Student: The target is the probable transcription termination protein NusA: MARIKYNLDVIKYISLFESLTGAKVKDCIVNDNIIFIVHENEMGKAIGKQGSNIKRVENTLKKKIRLIEFNNDVLQFVQNLIYPLKAKEIKEEEGMINIYCADVKTKGLLIGRDRHNINSIKGIVKRYFDVTEVKVA

The starting design is an 84-residue minibinder: GPEERARRELREIARIADPEEALEEALSFMFTVLREATREDVRPLFAVLTEEFRDGILPGLTSPESKRAARELGAVFASMVARQ

Backbone model:
């Protein structure tokens, strides 16, 4: 069976997260903070009543946690990924994802310094979807 | 069946010449299998995976780091199975 290959740290993070929250996790990406990609409809369990579960996870791991809900529709996944930023529209055109912003401020935030944020977004999307590019139009 | 497929796959992983690489592949595979197993399948699968890991992977480990990683992840897997 085709599987995401997990390194040792990721295995420990996912196992801890699932044991504390009961939420099913698709993937874990470790940077300065820890990003958990949670399966669709699992966000309620991941956060818990009044944030109780996510607080326990953050306290145990001693790191900032970011939760992103997975979706099999790449356009919906990109919307989830850029939250709380809001796109005017997101389209898949010729194998590319184009994010259309209503104003220059939102566009600037999505791109980020030295294109850091848009490149991070692209890297995450390409883990699960066969797209060639993700850009802000 | 799922047990025979898991046994066969882990034996193939055990043939990887680099013991550190074999360890990493084995642990990733075991984690994937146990996370996705049904309640009915998880304990028989855990038994098979533990047996094959002990026989094929564990003897090749030489570094203290690898032995500690195997022990730590073994405890994680046991905890996962117990929660089912």
């Amino acid at each position: 069976m085709a599987r995401i290959k997990y390194n040792l740290d990721v295995i420990k993070y996912i196992s801890l997260f699932e044991s504390l929250t009961g939420a099913k996790v698709k993937d874990c990406i470790v940077n300065d903070n820890i990003i958990f990609i949670v399966h669709e409809n699992e966000m309620g369990k991941a956060i818990g009543k009044q944030g109780s579960n996510i607080k326990r996870v953050e306290n145990t791991l001693k790191k900032k946690i970011r939760l992103i809900e997975f979706n099999n529709d790449v356009l919906q996944f990109v919307q989830n990924l850029i939250y709380p930023l809001k796109a005017k529209e997101i389209k898949e055109e010729e194998g590319m994802i184009n994010i259309y912003c209503a104003d220059v401020k939102t566009k600037g935030l999505l791109i980020g310094r030295d294109r850091h944020n848009i490149n991070s977004i692209k890297g995450i999307v390409k883990r699960y979807f066969d797209v060639t590019e993700v850009k802000v139009a | 069946g799922p047990e025979e497929r898991a046994r066969r796959e882990l034996r193939e992983i055990a043939r990887i010449a680099d013991p550190e690489e074999a360890l990493e592949e084995a642990l990733s595979f075991m984690f994937t299998v146990l996370r996705e197993a049904t309640r009915e399948d998880v304990r028989p699968l855990f038994a098979v995976l533990t047996e094959e890991f002990r026989d094929g992977i564990l003897p090749g480990l030489t570094s203290p780091e690898s032995k500690r990683a195997a022990r730590e992840l073994g405890a994680v897997f046991a905890s996962m199975v117990a929660r089912q």

Where do they meet?

Tutor: Binder helices 2 and 4 cover a hydrophobic patch. The binder's F31 lies against target Y6, I11 and I14, L27 against L8, and L73 against L8 and I11. Around them, binder E25, R35 and E72 form salt bridges with target K5, E18 and K12, respectively. All structures and effects on binding here are computed, not measured.

Student: What does S28→V/T32→D do in helix 2?

Tutor: It ranks about level with the start, which stays the current lead. S28's hydrogen bond to the target's Y6 backbone disappears, valine meets N7 instead, and position 32 lets go of target R3. The binder shifts, and new contacts from its E24 to R3 and N7 may compensate.

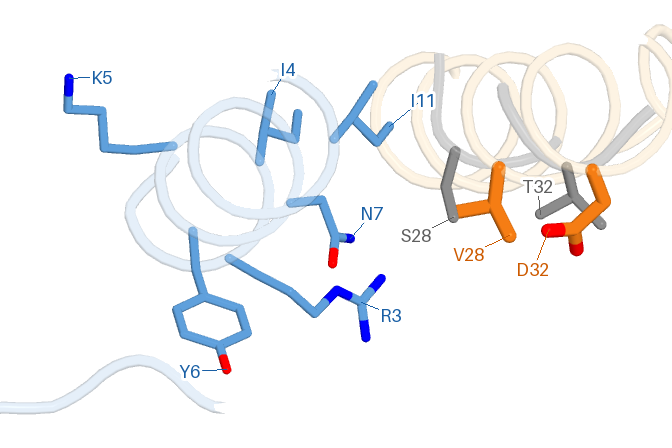
S28→V/T32→D near target R3, Y6 and N7, with old side chains gray, new ones orange and target residues blue. Dashes in these pictures mark polar contacts in a single prediction; the text counts only contacts that most of the models share.

Student: And E36→R, further along that helix?

Tutor: Computed binding is essentially unchanged, so the start stays. Neither side chain keeps a steady hold on the target, which probably explains why reversing the charge matters so little.

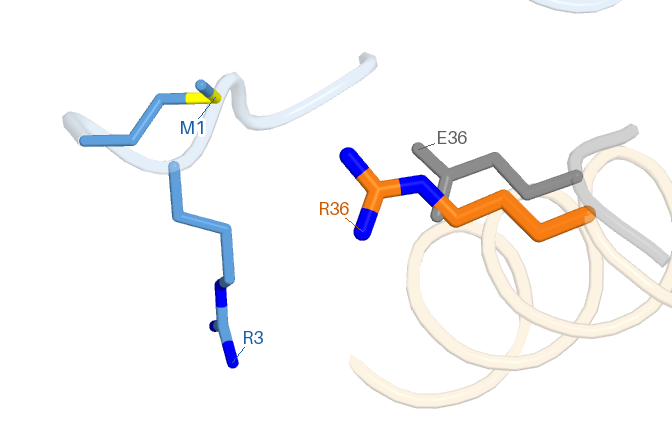
E36→R with target M1 and R3.

Student: What about S28→V alone?

Tutor: It ranks worse. Serine rests against target Y6 and bonds to its backbone, and valine lacks the hydroxyl for that bond. This is a plausible cause, but the variant cannot be placed reliably.

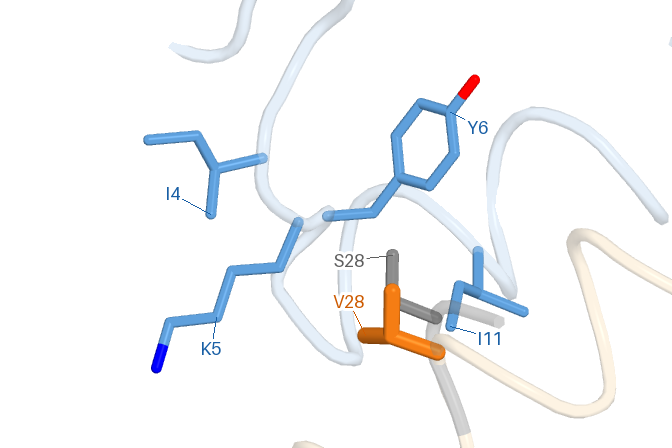
S28→V beside target K5 and Y6.

Student: How does R35→K fare in helix 2?

Tutor: Computed binding goes up, making this the current lead. Lysine keeps arginine's salt bridge to target E18 and hydrogen bond to the V25 backbone, and adds contact with Y6. Its slimmer chain may settle more easily against the ring.

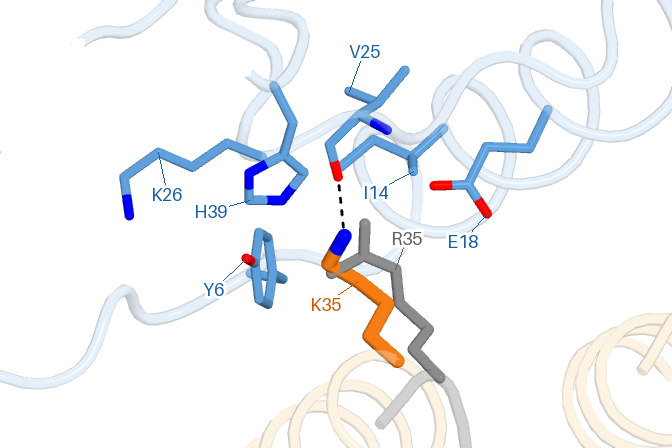
R35→K among target Y6, E18 and V25.

Student: With K35 carried forward, what about E9→T/F31→V?

Tutor: That comes out far behind in the prediction, with no dependable pose. E9, in helix 1, only grazes target R3, whereas F31 spans Y6, I11 and I14. Losing the ring is the likelier cause, though this step doesn't separate the changes.

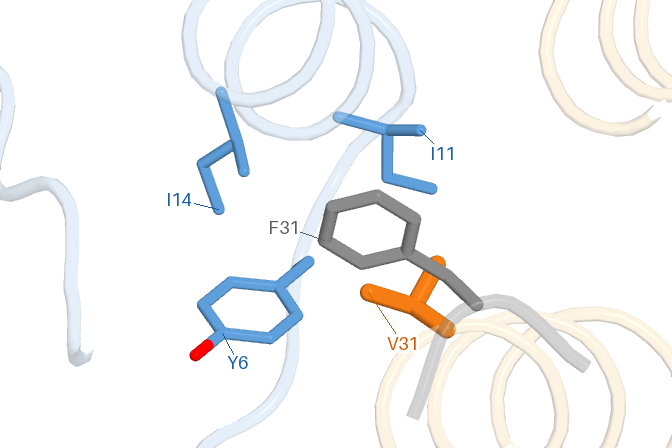
F31→V facing target Y6, I11 and I14.

Student: And F31→L?

Tutor: It underperforms in silico. Leucine still reaches target Y6 and I11 but misses I14. Binder F77 and M80 gain contacts with target I11 and S15, apparently too little to replace the ring's reach.

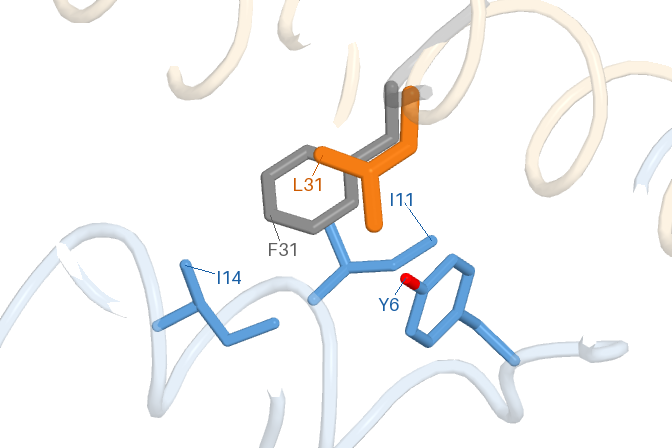
F31→L with target Y6, I11 and I14.

Student: In helix 4, what does A69→G/R83→K do?

Tutor: Computed binding goes down. Glycine loses alanine's faint touch on target L8 and may loosen the helix. R83 lies along target E18 and S19, pairing with E18's charge, while lysine only hydrogen-bonds to S19. Either change could be responsible.

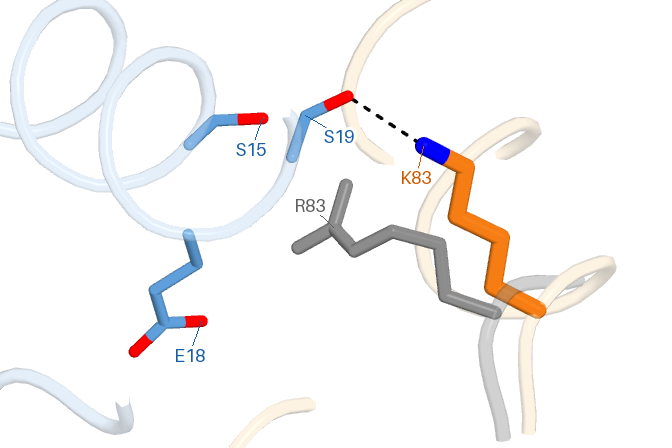
R83→K near target E18 and S19.

Student: What about F29→T/T32→I in helix 2?

Tutor: The prediction is roughly a tie, so neither is kept. Isoleucine turns threonine's glancing contacts with target R3 and Y6 into fuller ones, and position 29 skims R3 as before. Binder E9 gains a salt bridge to R3, yet no net benefit appears.

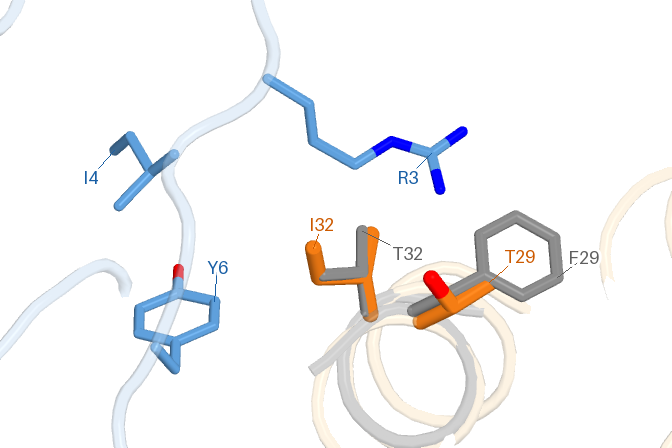
F29→T/T32→I beside target R3, I4 and Y6.

Student: And F29→T/D55→A?

Tutor: This pair ranks better and joins K35 in the current lead. Position 29 still skims target R3, and position 55, in helix 3, has no lasting contact either way. Binder E72 gains close contact with target K12 as L73 loses it. The bridge from E9 to R3 appears too, but it also does in the previous step, so the contacts don't clearly explain the gain.

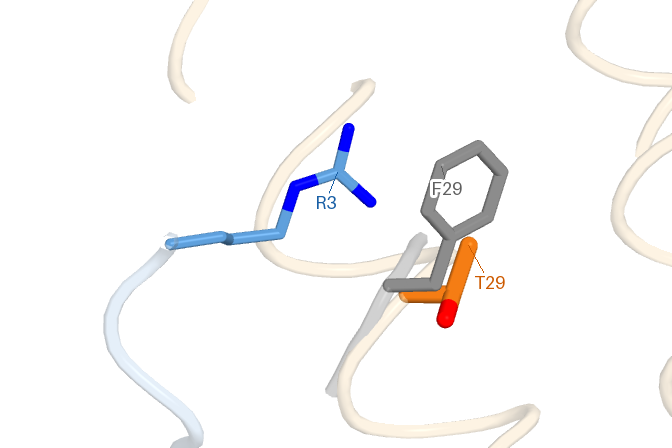
F29→T next to target R3.

Student: What does R83→K do by itself on this lead?

Tutor: It ranks far worse. Arginine here leans on target S19, while the lysine variant has no trustworthy placement. Since both are positive, arginine's length or broad guanidinium group probably matters.

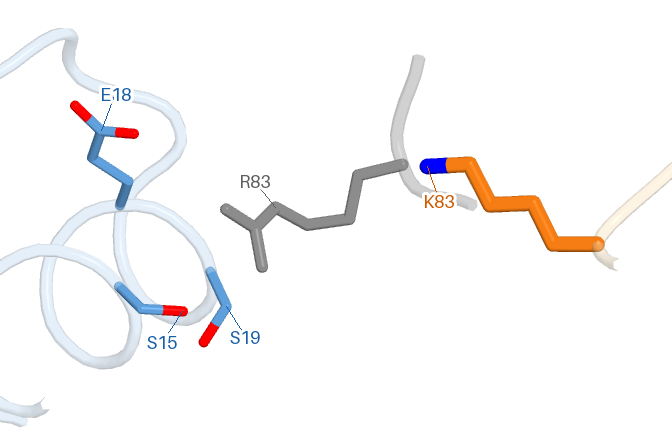
R83→K laid onto the earlier design's pose, near target S15, E18 and S19.

Student: How about F31→Y?

Tutor: It comes out behind in the prediction. Tyrosine keeps target Y6 and I11 but loses I14, and binder R83 leaves S19. The added hydroxyl may be hard to accommodate in this hydrophobic spot.

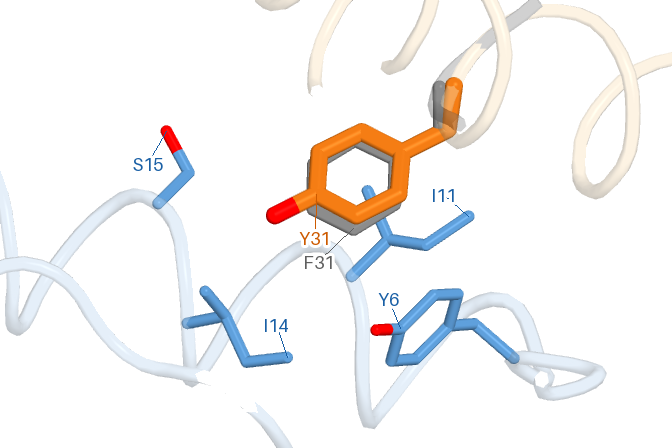
F31→Y among target Y6, I11 and I14.

Student: And L73→A, in helix 4?

Tutor: It outperforms the current lead in silico and replaces it. Leucine covers target L8 and I11, whereas alanine just brushes L8. Binder V76 now settles against I11, although L27 loses L8. Removing bulk perhaps lets helix 4 sit more comfortably.

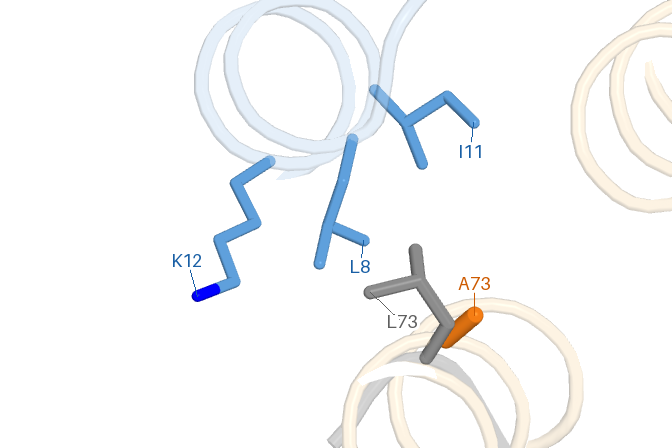
L73→A facing target L8, I11 and K12.

Student: With A73 in place, what does T32→R/V76→I do?

Tutor: Computed binding drops. Arginine loses threonine's light contacts with target R3, I4 and Y6, while isoleucine touches K12 as well as I11. The binder shifts, breaking its salt bridges to R3 and K5 and its hydrogen bond to Y6's backbone. Repulsion near R3 or crowding at position 76 could contribute.

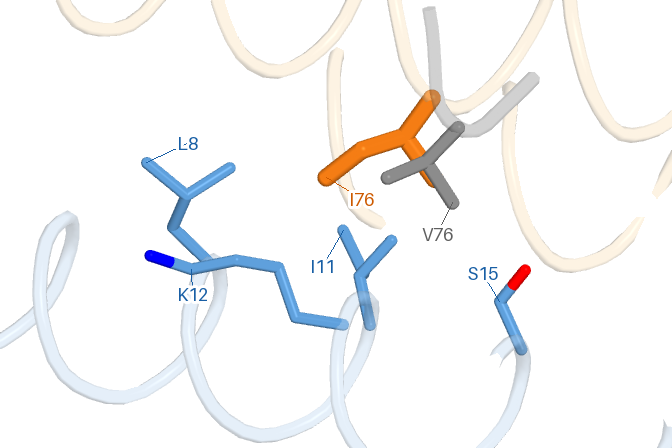
V76→I near target I11 and K12.

Student: What about S28→F/R83→Y?

Tutor: That falls far behind in the prediction. The hydrogen bond to target Y6 and R83's contacts with E18 and S19 vanish, the pose moves, and neither ring finds a stable partner. Both sites seem to suit their original polar groups, though the blame can't be divided.

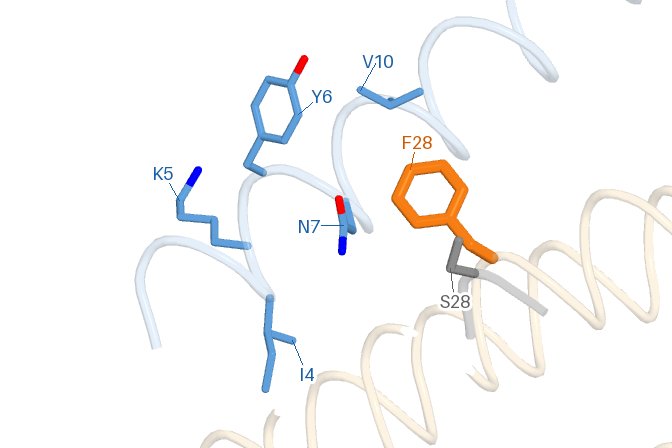
S28→F beside target K5, Y6 and N7.

Student: And V76→H?

Tutor: Computed binding goes down sharply. Valine sits against target I11, but histidine meets K12 and S15 instead. The larger, more polar ring seems a poor match for that hydrophobic contact.

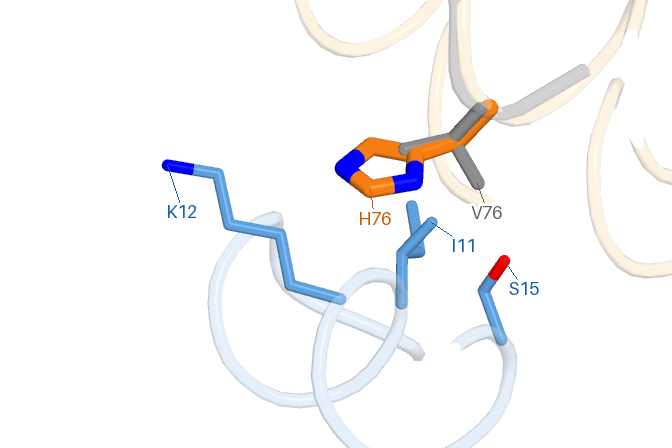
V76→H with target I11, K12 and S15.

Student: How does F31→L fare on the current lead?

Tutor: Here it ranks far worse. Leucine again misses target I14. Despite new contacts elsewhere, binder V76 leaves I11 and R83 loses its bridge to E18, suggesting that the ring helps seat the wider interface.

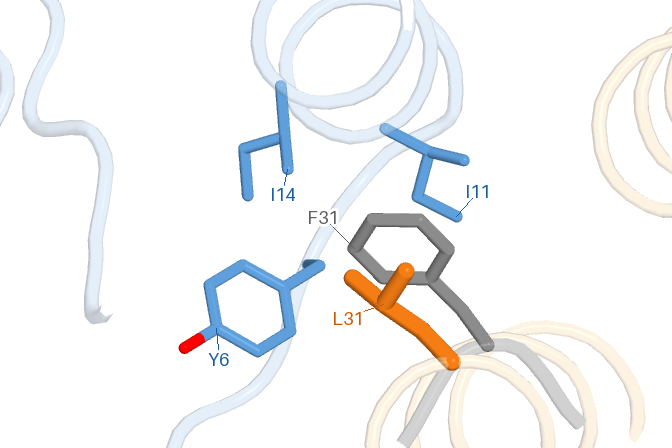
F31→L against target Y6, I11 and I14.

Student: What does V76→R/R83→L do?

Tutor: It underperforms heavily in silico. Position 76 moves from target I11 to K12, and binder E72 loses its salt bridge there, possibly disturbed by the added positive charge. Leucine cannot pair with target E18 and scarcely reaches S19. Both changes may cost something.

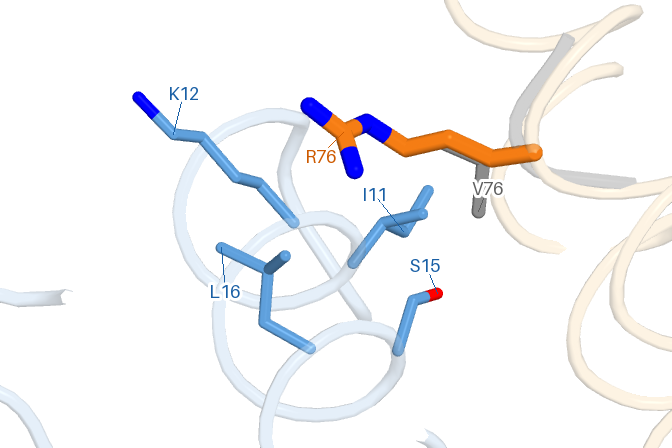
V76→R near target I11 and K12.

Student: And L27→M, in helix 2?

Tutor: Predicted binding holds about steady, and the current lead stays. Leucine grazes target I11, while methionine rests on L8. This position seems to tolerate either hydrophobic chain.

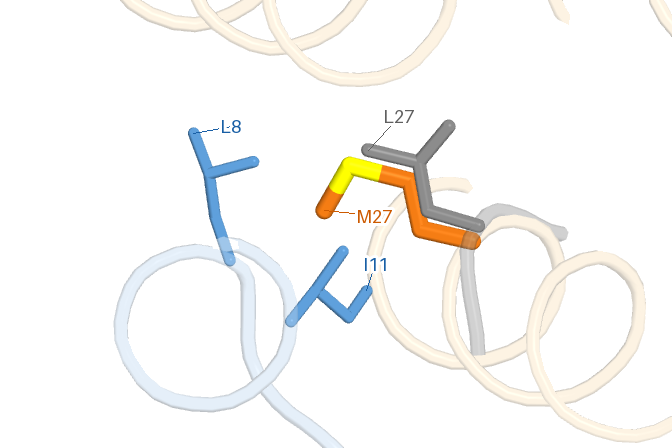
L27→M beside target L8 and I11.

Student: Which design ranks best overall?

Tutor: The one carrying F29→T/R35→K/D55→A/L73→A, which ranks far better than the start and has a confidently predicted interface: GPEERARRELREIARIADPEEALEEALSTMFTVLKEATREDVRPLFAVLTEEFRAGILPGLTSPESKRAAREAGAVFASMVARQ

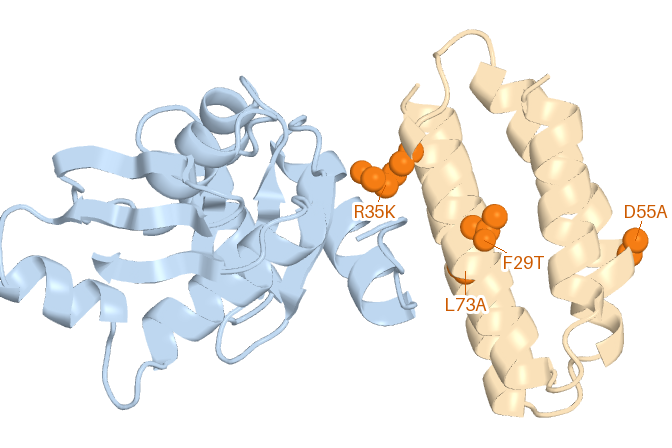
The final complex, with the target pale blue, the binder pale orange and side chains that differ from the start as orange spheres.

Student: So what does this target want from a binder?

Tutor: The predictions favor a closely fitted hydrophobic center: phenylalanine at binder position 31 across target Y6, I11 and I14, valine at 76 against I11, and alanine rather than leucine at 73. Around it they favor a small hydrogen-bonding serine at 28 for Y6's backbone, lysine at 35 for Y6, E18 and V25's backbone, and arginine at 83 for E18 and S19. Binder glutamates 9, 25 and 72 complement target R3, K5 and K12, although none is varied alone.

They disfavor leucine or tyrosine at 31, valine alone at 28, and a larger polar residue at 76. Matching the charge is also not enough: lysine ranks above arginine at 35, but far below it at 83.